Scientist: The target is a Spo0E family sporulation regulatory protein-aspartic acid phosphatase from Eubacteriales: MNNLDEKYRELKKLELSIEEIRNKLHHMLMNSIDPLDDDVLALSKTLDKMISRYTTLKMELKDH

The starting binder is an antibody Fv: VH: EVQLVQSGAEVKKPGSSVKVSCKASGGTFNIPATSWVRQAPGQGLEWMGAILDILDTANYAQKFQGRVTITADESTSTAYMELSSLRSEDTAVYYCARGDGLYPSLDYWGQGTLVTVSS VL: NFMLTQPHSVSESPGKTVTISCTRSSGSIGRNSVQWYQQRPGSAPTTVIYENNKRPSGVPDRFSGSIDSSSNSASLTISGLKTEDEADYYCQSGLLGPIAYVFGGGTKLTVL

Modelled complex:
């Protein structure tokens, strides 16, 4: 139960953080920041890792 | 209120390694991020690297690439910095600093860990 | 990637105003936010300015930050100087998601 509760909390944190990064990227691109800009590339890589971990945790929790 | 407590001071010989711990208590972050910053006696602050704790993703300053390893244990809210192949010029106070990885500031700092490298 | 250059020391009298500069060597100063930290002897740094010009709770409003694109620099301004403001001050900037952070060399502020 405690381990499961922590996974749900992590899932929620990841969900909120994914949305925040998406908003930051959208704002940057709407303000004509180069898509190859170092910050854009860095946030995109972090977003990919967050989505991957989110998907993994969601699949693990789905079987319970 | 966030508190960061670091492991105690260490005396090391050249060529050895040191591993400093940083345990966080209190506070909540969306994406916890832990940076390691050192300060040699009478010198300025030098960023060594950081980890995004839940992503197990570490980034290192080029100067330390290959000698530093930063890790985190989510279950204990503890981050670690290991510096290998120690030299006398690695004598410094090593700080951990923590914030939300989506934001640029280092909001909370540990008390510092003095690492002395002497023969 | 880039360097942040600060004056080694500055001094000013109590009650006066001091400005500490932080000049970025390559790329625009406005590209990444600038933080300022105060460090007293024997203590860990504490944040006095974040995101260029914002103050954390508890930092007096006599501390202010600004960005100047023409000189490619950030500035920390302390008005109404008090003797307790005597400390080392560091600027910091870098890529989001703590991918690469840079500190300036530090400035020793003396209040005479």
């Amino acid at each position: 139960m405690n381990n499961l509760d922590e996974k749900y909390r992590e899932l929620k944190k990841l969900e909120l953080s994914i949305e925040e990064i998406r908003n930051k990227l959208h704002h940057m691109l709407m303000n004509s920041i180069d898509p190859l800009d170092d910050d854009v590339l860095a946030l995109s890589k972090t977003l990919d890792k967050m989505i991957s971990r989110y998907t993994t945790l969601k699949m693990e929790l789905k079987d319970h | 209120e966030v508190q960061l407590v670091q492991s105690g001071a260490e005396v090391k010989k050249p060529g050895s390694s040191v591993k400093v711990s940083c345990k966080a208590s209190g506070g909540t972050f969306n994406i916890p991020a832990t940076s390691w910053v050192r300060q040699a006696p009478g010198q300025g602050l030098e960023w060594m690297g950081a980890i995004l704790d839940i992503l197990d993703t570490a980034n290192y300053a080029q100067k330390f690439q290959g000698r530093v390893t930063i890790t985190a244990d989510e279950s204990t809210s503890t981050a670690y910095m290991e510096l290998s192949s120690l030299r006398s010029e690695d004598t410094a106070v090593y700080y951990c600093a923590r914030g939300d990885g989506l934001y640029p500031s280092l909001d909370y700092w540990g008390q510092g860990t003095l690492v002395t490298v002497s023969s | 990637n880039f360097m942040l250059t600060q004056p080694h020391s500055v001094s000013e009298s109590p009650g006066k105003t001091v400005t500490i500069s932080c000049t970025r060597s390559s790329g625009s100063i406005g590209r990444n936010s600038v933080q300022w930290y105060q460090q007293r002897p024997g203590s860990a740094p504490t944040t006095v300015i974040y995101e260029n010009n914002k103050r954390p709770s508890g930092v007096p409003d006599r501390f202010s930050g600004s960005i100047d694109s023409s000189s490619n620099s950030a500035s920390l301004t302390i008005s109404g100087l008090k003797t307790e403001d005597e400390a080392d001050y560091y600027c910091q900037s870098g890529l989001l998601g703590p991918i690469a952070y840079v500190f300036g060399g530090g400035t020793k502020l003396t209040v005479l």

Where do they meet?

Colleague: On a mostly helical surface. Numbering each chain sequentially, heavy I31 rests against target S17, heavy I54 against L14, heavy L55 against K49 and M50, and heavy L102 against E20 and I21. The light chain meets target D37, D39, A42 and L43. All structures and binding effects here come from computation, not measurement.

Scientist: For the first round, how would you characterise light L95Y?

Colleague: Predicted binding is impaired. This CDR-L3 leucine only grazes target D38 and D39. The tyrosine variant has no reliable pose, so its contacts cannot explain the loss.

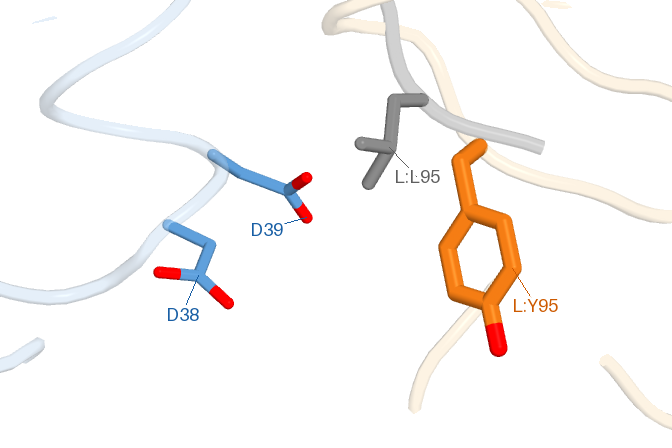
Light L95Y beside target D38 and D39, with the old side chain gray, the new one orange and target residues blue. The close-ups each come from a single predicted structure, whose polar contacts are dashed; a bond that most other predictions lack is treated as absent in the text.

Scientist: Would ordering heavy L55W with heavy T57W give me a better binder?

Colleague: No, a worse one is predicted. In CDR-H2, L55 lies against target K49 and M50, and T57 hydrogen-bonds to K49. Two tryptophans may crowd that patch, but their placement is uncertain and neither can be blamed alone.

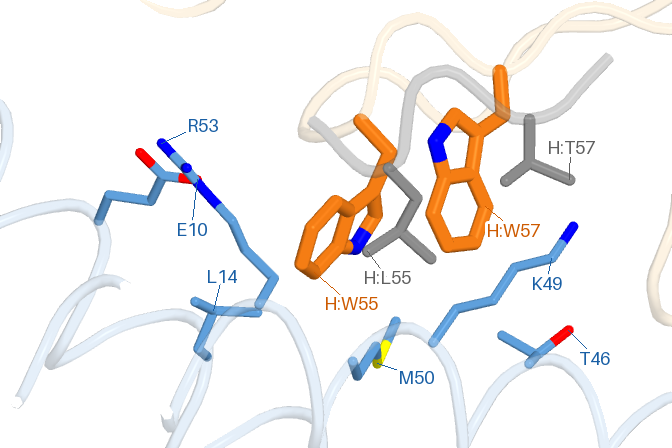
Heavy L55W and T57W with target E10, L14, T46, K49, M50 and R53.

Scientist: Sort heavy N30Y: stronger, weaker or no change?

Colleague: Weaker, by prediction. This CDR-H1 asparagine just brushes target S17. With the larger ring, the complex cannot be modelled confidently, leaving the cause unclear.

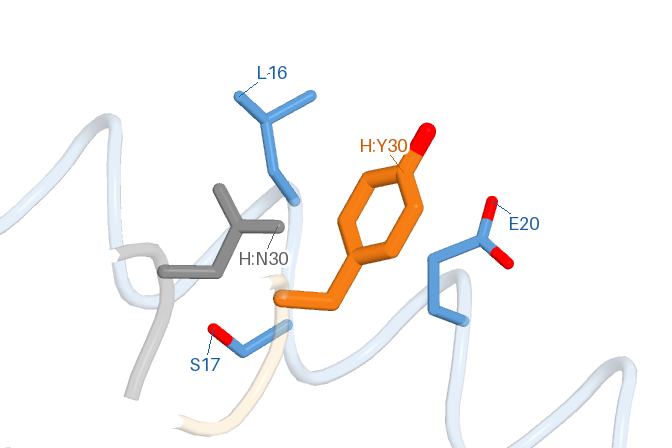
Heavy N30Y with target L16, S17 and E20.

Scientist: Is heavy F29D with light N32D stronger or weaker than the current lead?

Colleague: It is predicted to be weaker, so we keep the starting design. Heavy F29 has no consistent target contact, while light N32 hydrogen-bonds to target D39. An aspartate might repel D39, and losing the phenylalanine might unsettle CDR-H1, but there is no dependable pose to support either idea.

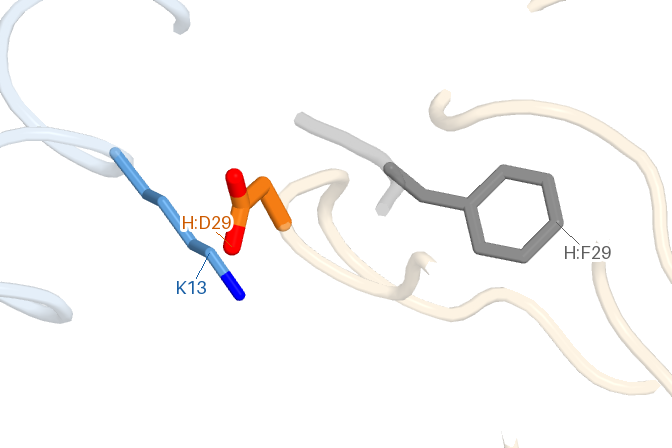
Heavy F29D near target K13, with the variant overlaid on the earlier design's pose.

Scientist: True or false: heavy T57D strengthens binding.

Colleague: True, predicted binding improves, and this becomes the current lead. The hydrogen bond to target K49 becomes a salt bridge, and pairing opposite charges plausibly explains the gain. Elsewhere, light L96 adds packing and a backbone hydrogen bond with target D39, while heavy I54 loses its backbone hydrogen bond to target R53.

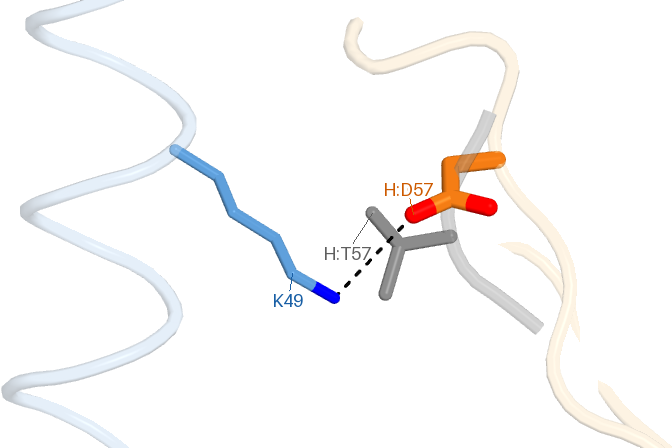
Heavy T57D with target K49.

Scientist: What is the outcome of heavy G101A with light I99T?

Colleague: Improved binding is predicted, and both carry forward. In CDR-H3, the glycine makes no lasting contact, whereas alanine just reaches target L43. Light I99 packs against target A42, which threonine only skims. Heavy N30 also gains a hydrogen bond to target E20. Alanine may stiffen its loop, but the two mutations' contributions cannot be separated.

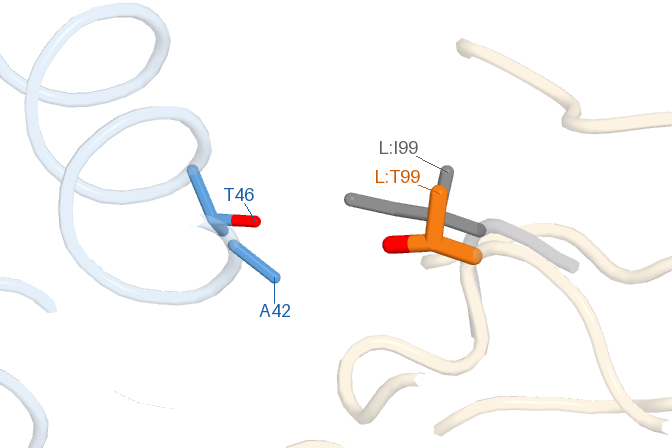
Light I99T with target A42 and T46.

Scientist: Would heavy L102W get me a better binder than I have now?

Colleague: No, it is expected to bind far worse. Both side chains contact target E20, I21, K24 and L43, so the partners alone don't explain it. Perhaps leucine fits between the nonpolar I21 and L43 in a way that a broad, rigid ring cannot.

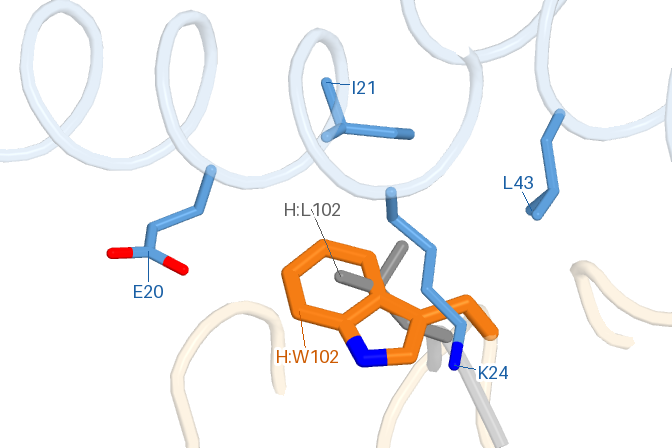
Heavy L102W with target E20, I21, K24 and L43.

Scientist: Where does heavy L55W alone belong: stronger, weaker or unchanged?

Colleague: Much weaker, in the prediction. Tryptophan keeps target M50 but trades K49 for L14, and heavy I54 loses its own contact with L14. The ring seems to displace its neighbour.

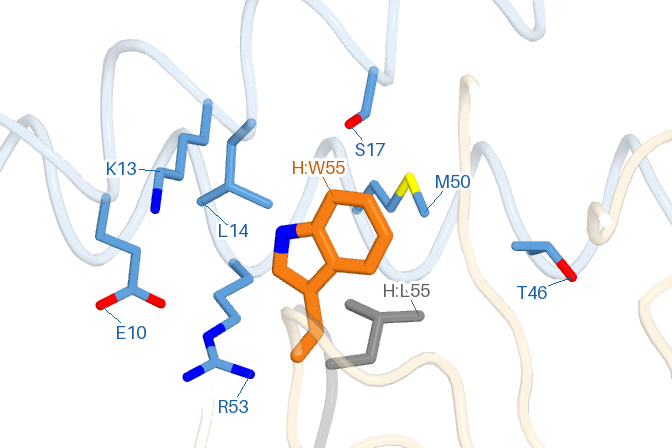
Heavy L55W amid target residues including L14, M50 and R53.

Scientist: Which describes heavy L102D with light N32Y, stronger or weaker?

Colleague: Far weaker, as computed. Heavy L102 sits against target E20, I21, K24 and L43, while light N32 now only grazes target D38 and D39. No trustworthy pose emerges. Aspartate would sacrifice nonpolar packing and put a negative charge near E20, though the tyrosine may contribute too.

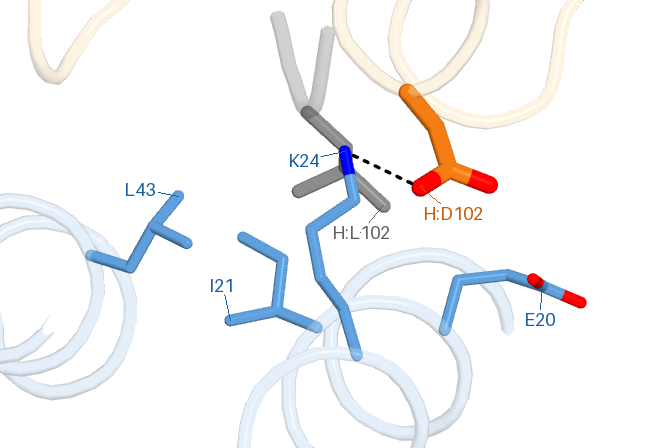
Heavy L102D with target E20, I21, K24 and L43.

Scientist: True or false: heavy I31F with heavy L102F improves binding.

Colleague: False; predicted binding falls sharply. Heavy I31 contacts target S17, I21 and M50, sharing I21 with heavy L102. Two rings might overfill that space, but the variant cannot be placed with confidence.

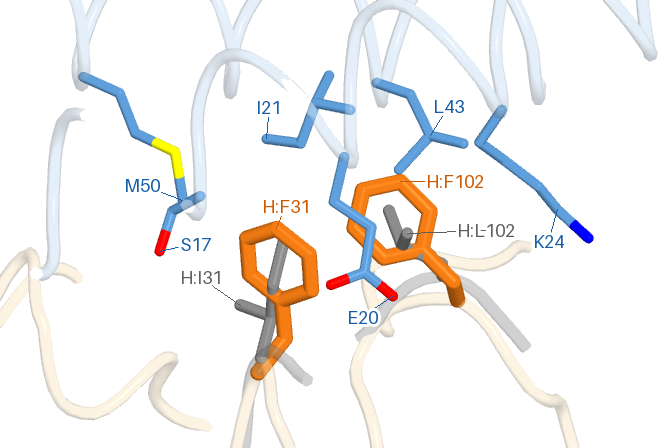
Heavy I31F and L102F with target S17, E20, I21, K24, L43 and M50.

Scientist: Characterise heavy D57W for me.

Colleague: Modelled binding is greatly impaired. Tryptophan lies against target K45, T46 and K49, but the salt bridge is gone and the pose shifts. Heavy Y103 gains a hydrogen bond to target E20, light R31 a salt bridge to D37, and light L95 packing on D39. Meanwhile, heavy N30 loses target E20 and heavy I31 loses I21. The new contacts apparently fail to compensate.

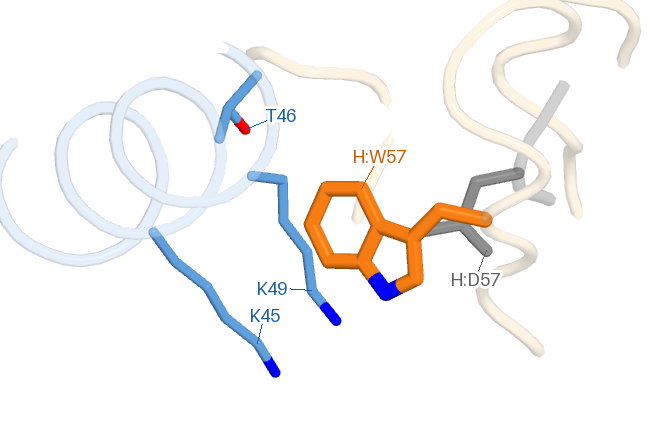
Heavy D57W with target K45, T46 and K49.

Scientist: Would ordering light L95I give me a better binder?

Colleague: Yes, by prediction, and it becomes the current lead. Leucine and isoleucine both rest against target D38, but light N32 gains a hydrogen bond to that aspartate. Branching nearer the backbone may help position the neighbouring loops.

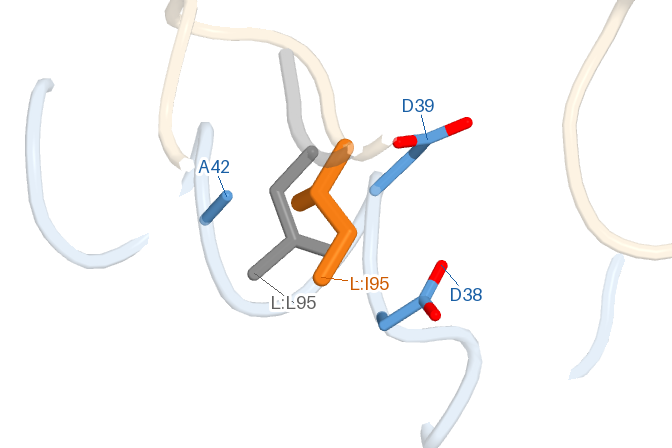
Light L95I with target D38, D39 and A42.

Scientist: Which bin for heavy L55F: stronger, weaker or no change?

Colleague: Weaker binding is predicted. Phenylalanine retains target K49 and M50, and heavy N30 gains a backbone hydrogen bond to target S17. However, heavy I54 loses its packing on target K13 and L14, as does heavy D57 on K49. Again, a ring here appears to disturb its neighbours.

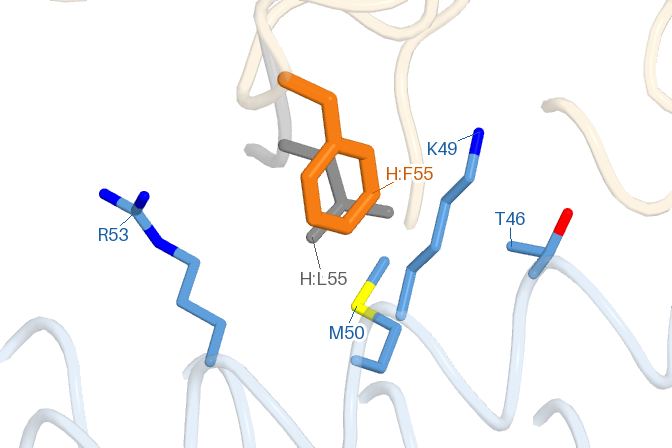
Heavy L55F with target T46, K49, M50 and R53.

Scientist: Is light R31H stronger or weaker than the current lead?

Colleague: Neither; predicted binding is about equal, so the arginine stays. It forms a salt bridge with target D37 in the starting design, but by now only skims D37, D38 and D39. Histidine packs against D37 and hydrogen-bonds to D38, with no evident net benefit.

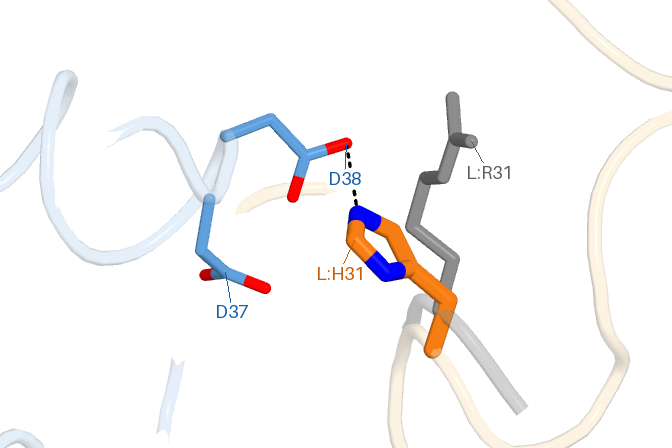
Light R31H with target D37 and D38.

Scientist: True or false: heavy I31V with heavy L55F strengthens binding.

Colleague: False; it is computed to weaken. Valine keeps target I21 and M50 but loses S17, while phenylalanine adds R53 to K49 and M50. Heavy N30 gains a backbone hydrogen bond to target S17, and heavy I54 gains one to R53, plus contact with M50. Yet heavy I54 and D57 lose the same packing as with L55F alone, suggesting that valine doesn't relieve that problem.

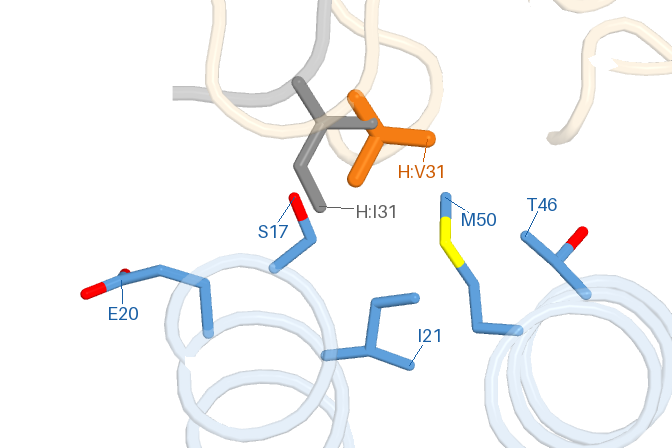
Heavy I31V with target S17, E20, I21, T46 and M50.

Scientist: How would you characterise heavy N30E?

Colleague: Predicted binding is essentially unchanged, and the current lead stands. Glutamate still packs against target E20, but replaces a hydrogen bond with a close pairing of like charges. Heavy D57 also loses packing on target K49. The contacts don't explain why this is tolerated.

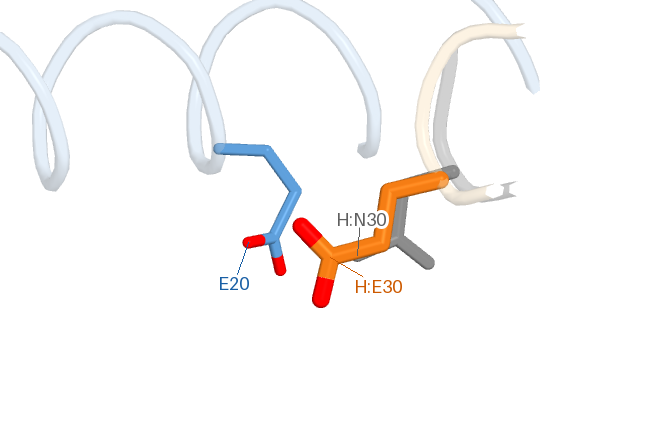
Heavy N30E with target E20.

Scientist: Which design is best overall?

Colleague: The one carrying heavy T57D and G101A with light L95I and I99T: VH: EVQLVQSGAEVKKPGSSVKVSCKASGGTFNIPATSWVRQAPGQGLEWMGAILDILDDANYAQKFQGRVTITADESTSTAYMELSSLRSEDTAVYYCARGDALYPSLDYWGQGTLVTVSS VL: NFMLTQPHSVSESPGKTVTISCTRSSGSIGRNSVQWYQQRPGSAPTTVIYENNKRPSGVPDRFSGSIDSSSNSASLTISGLKTEDEADYYCQSGILGPTAYVFGGGTKLTVL

It is predicted to bind far better than the start, with a confidently modelled interface.

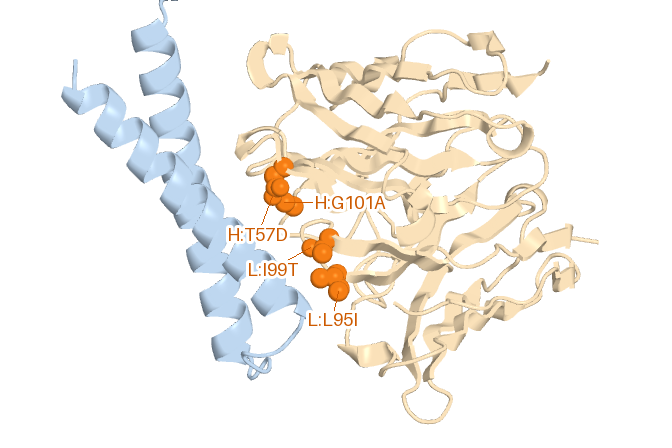
The whole final complex, with the target pale blue, the binder pale orange and side chains that differ from the start as orange spheres.

Scientist: So what does this target want from a binder?

Colleague: The predictions favor medium-sized aliphatic side chains against its helices: heavy I31 and L102 around target I21, heavy I54 on K13 and L14, and heavy L55 on K49 and M50. They favor acids opposite its lysines, with heavy D57 pairing with K49 and heavy framework E74 with K13.

At the acidic patch, light I95 packs against target D38 and light N32 hydrogen-bonds to it, while light L96 covers D39 and L43. Heavy A101 and light T99 are supported only as a pair. There is some latitude at heavy 30, which accepts glutamate, and light 31, which accepts histidine.

The predictions argue against the aromatic replacements tried at heavy 30, 55, 57 and 102 and light 95. Aspartate at heavy 29, heavy 102 or light 32 is also suspect, though each appears only alongside another mutation. Overall, they favor matched charges and small changes of shape over large rings.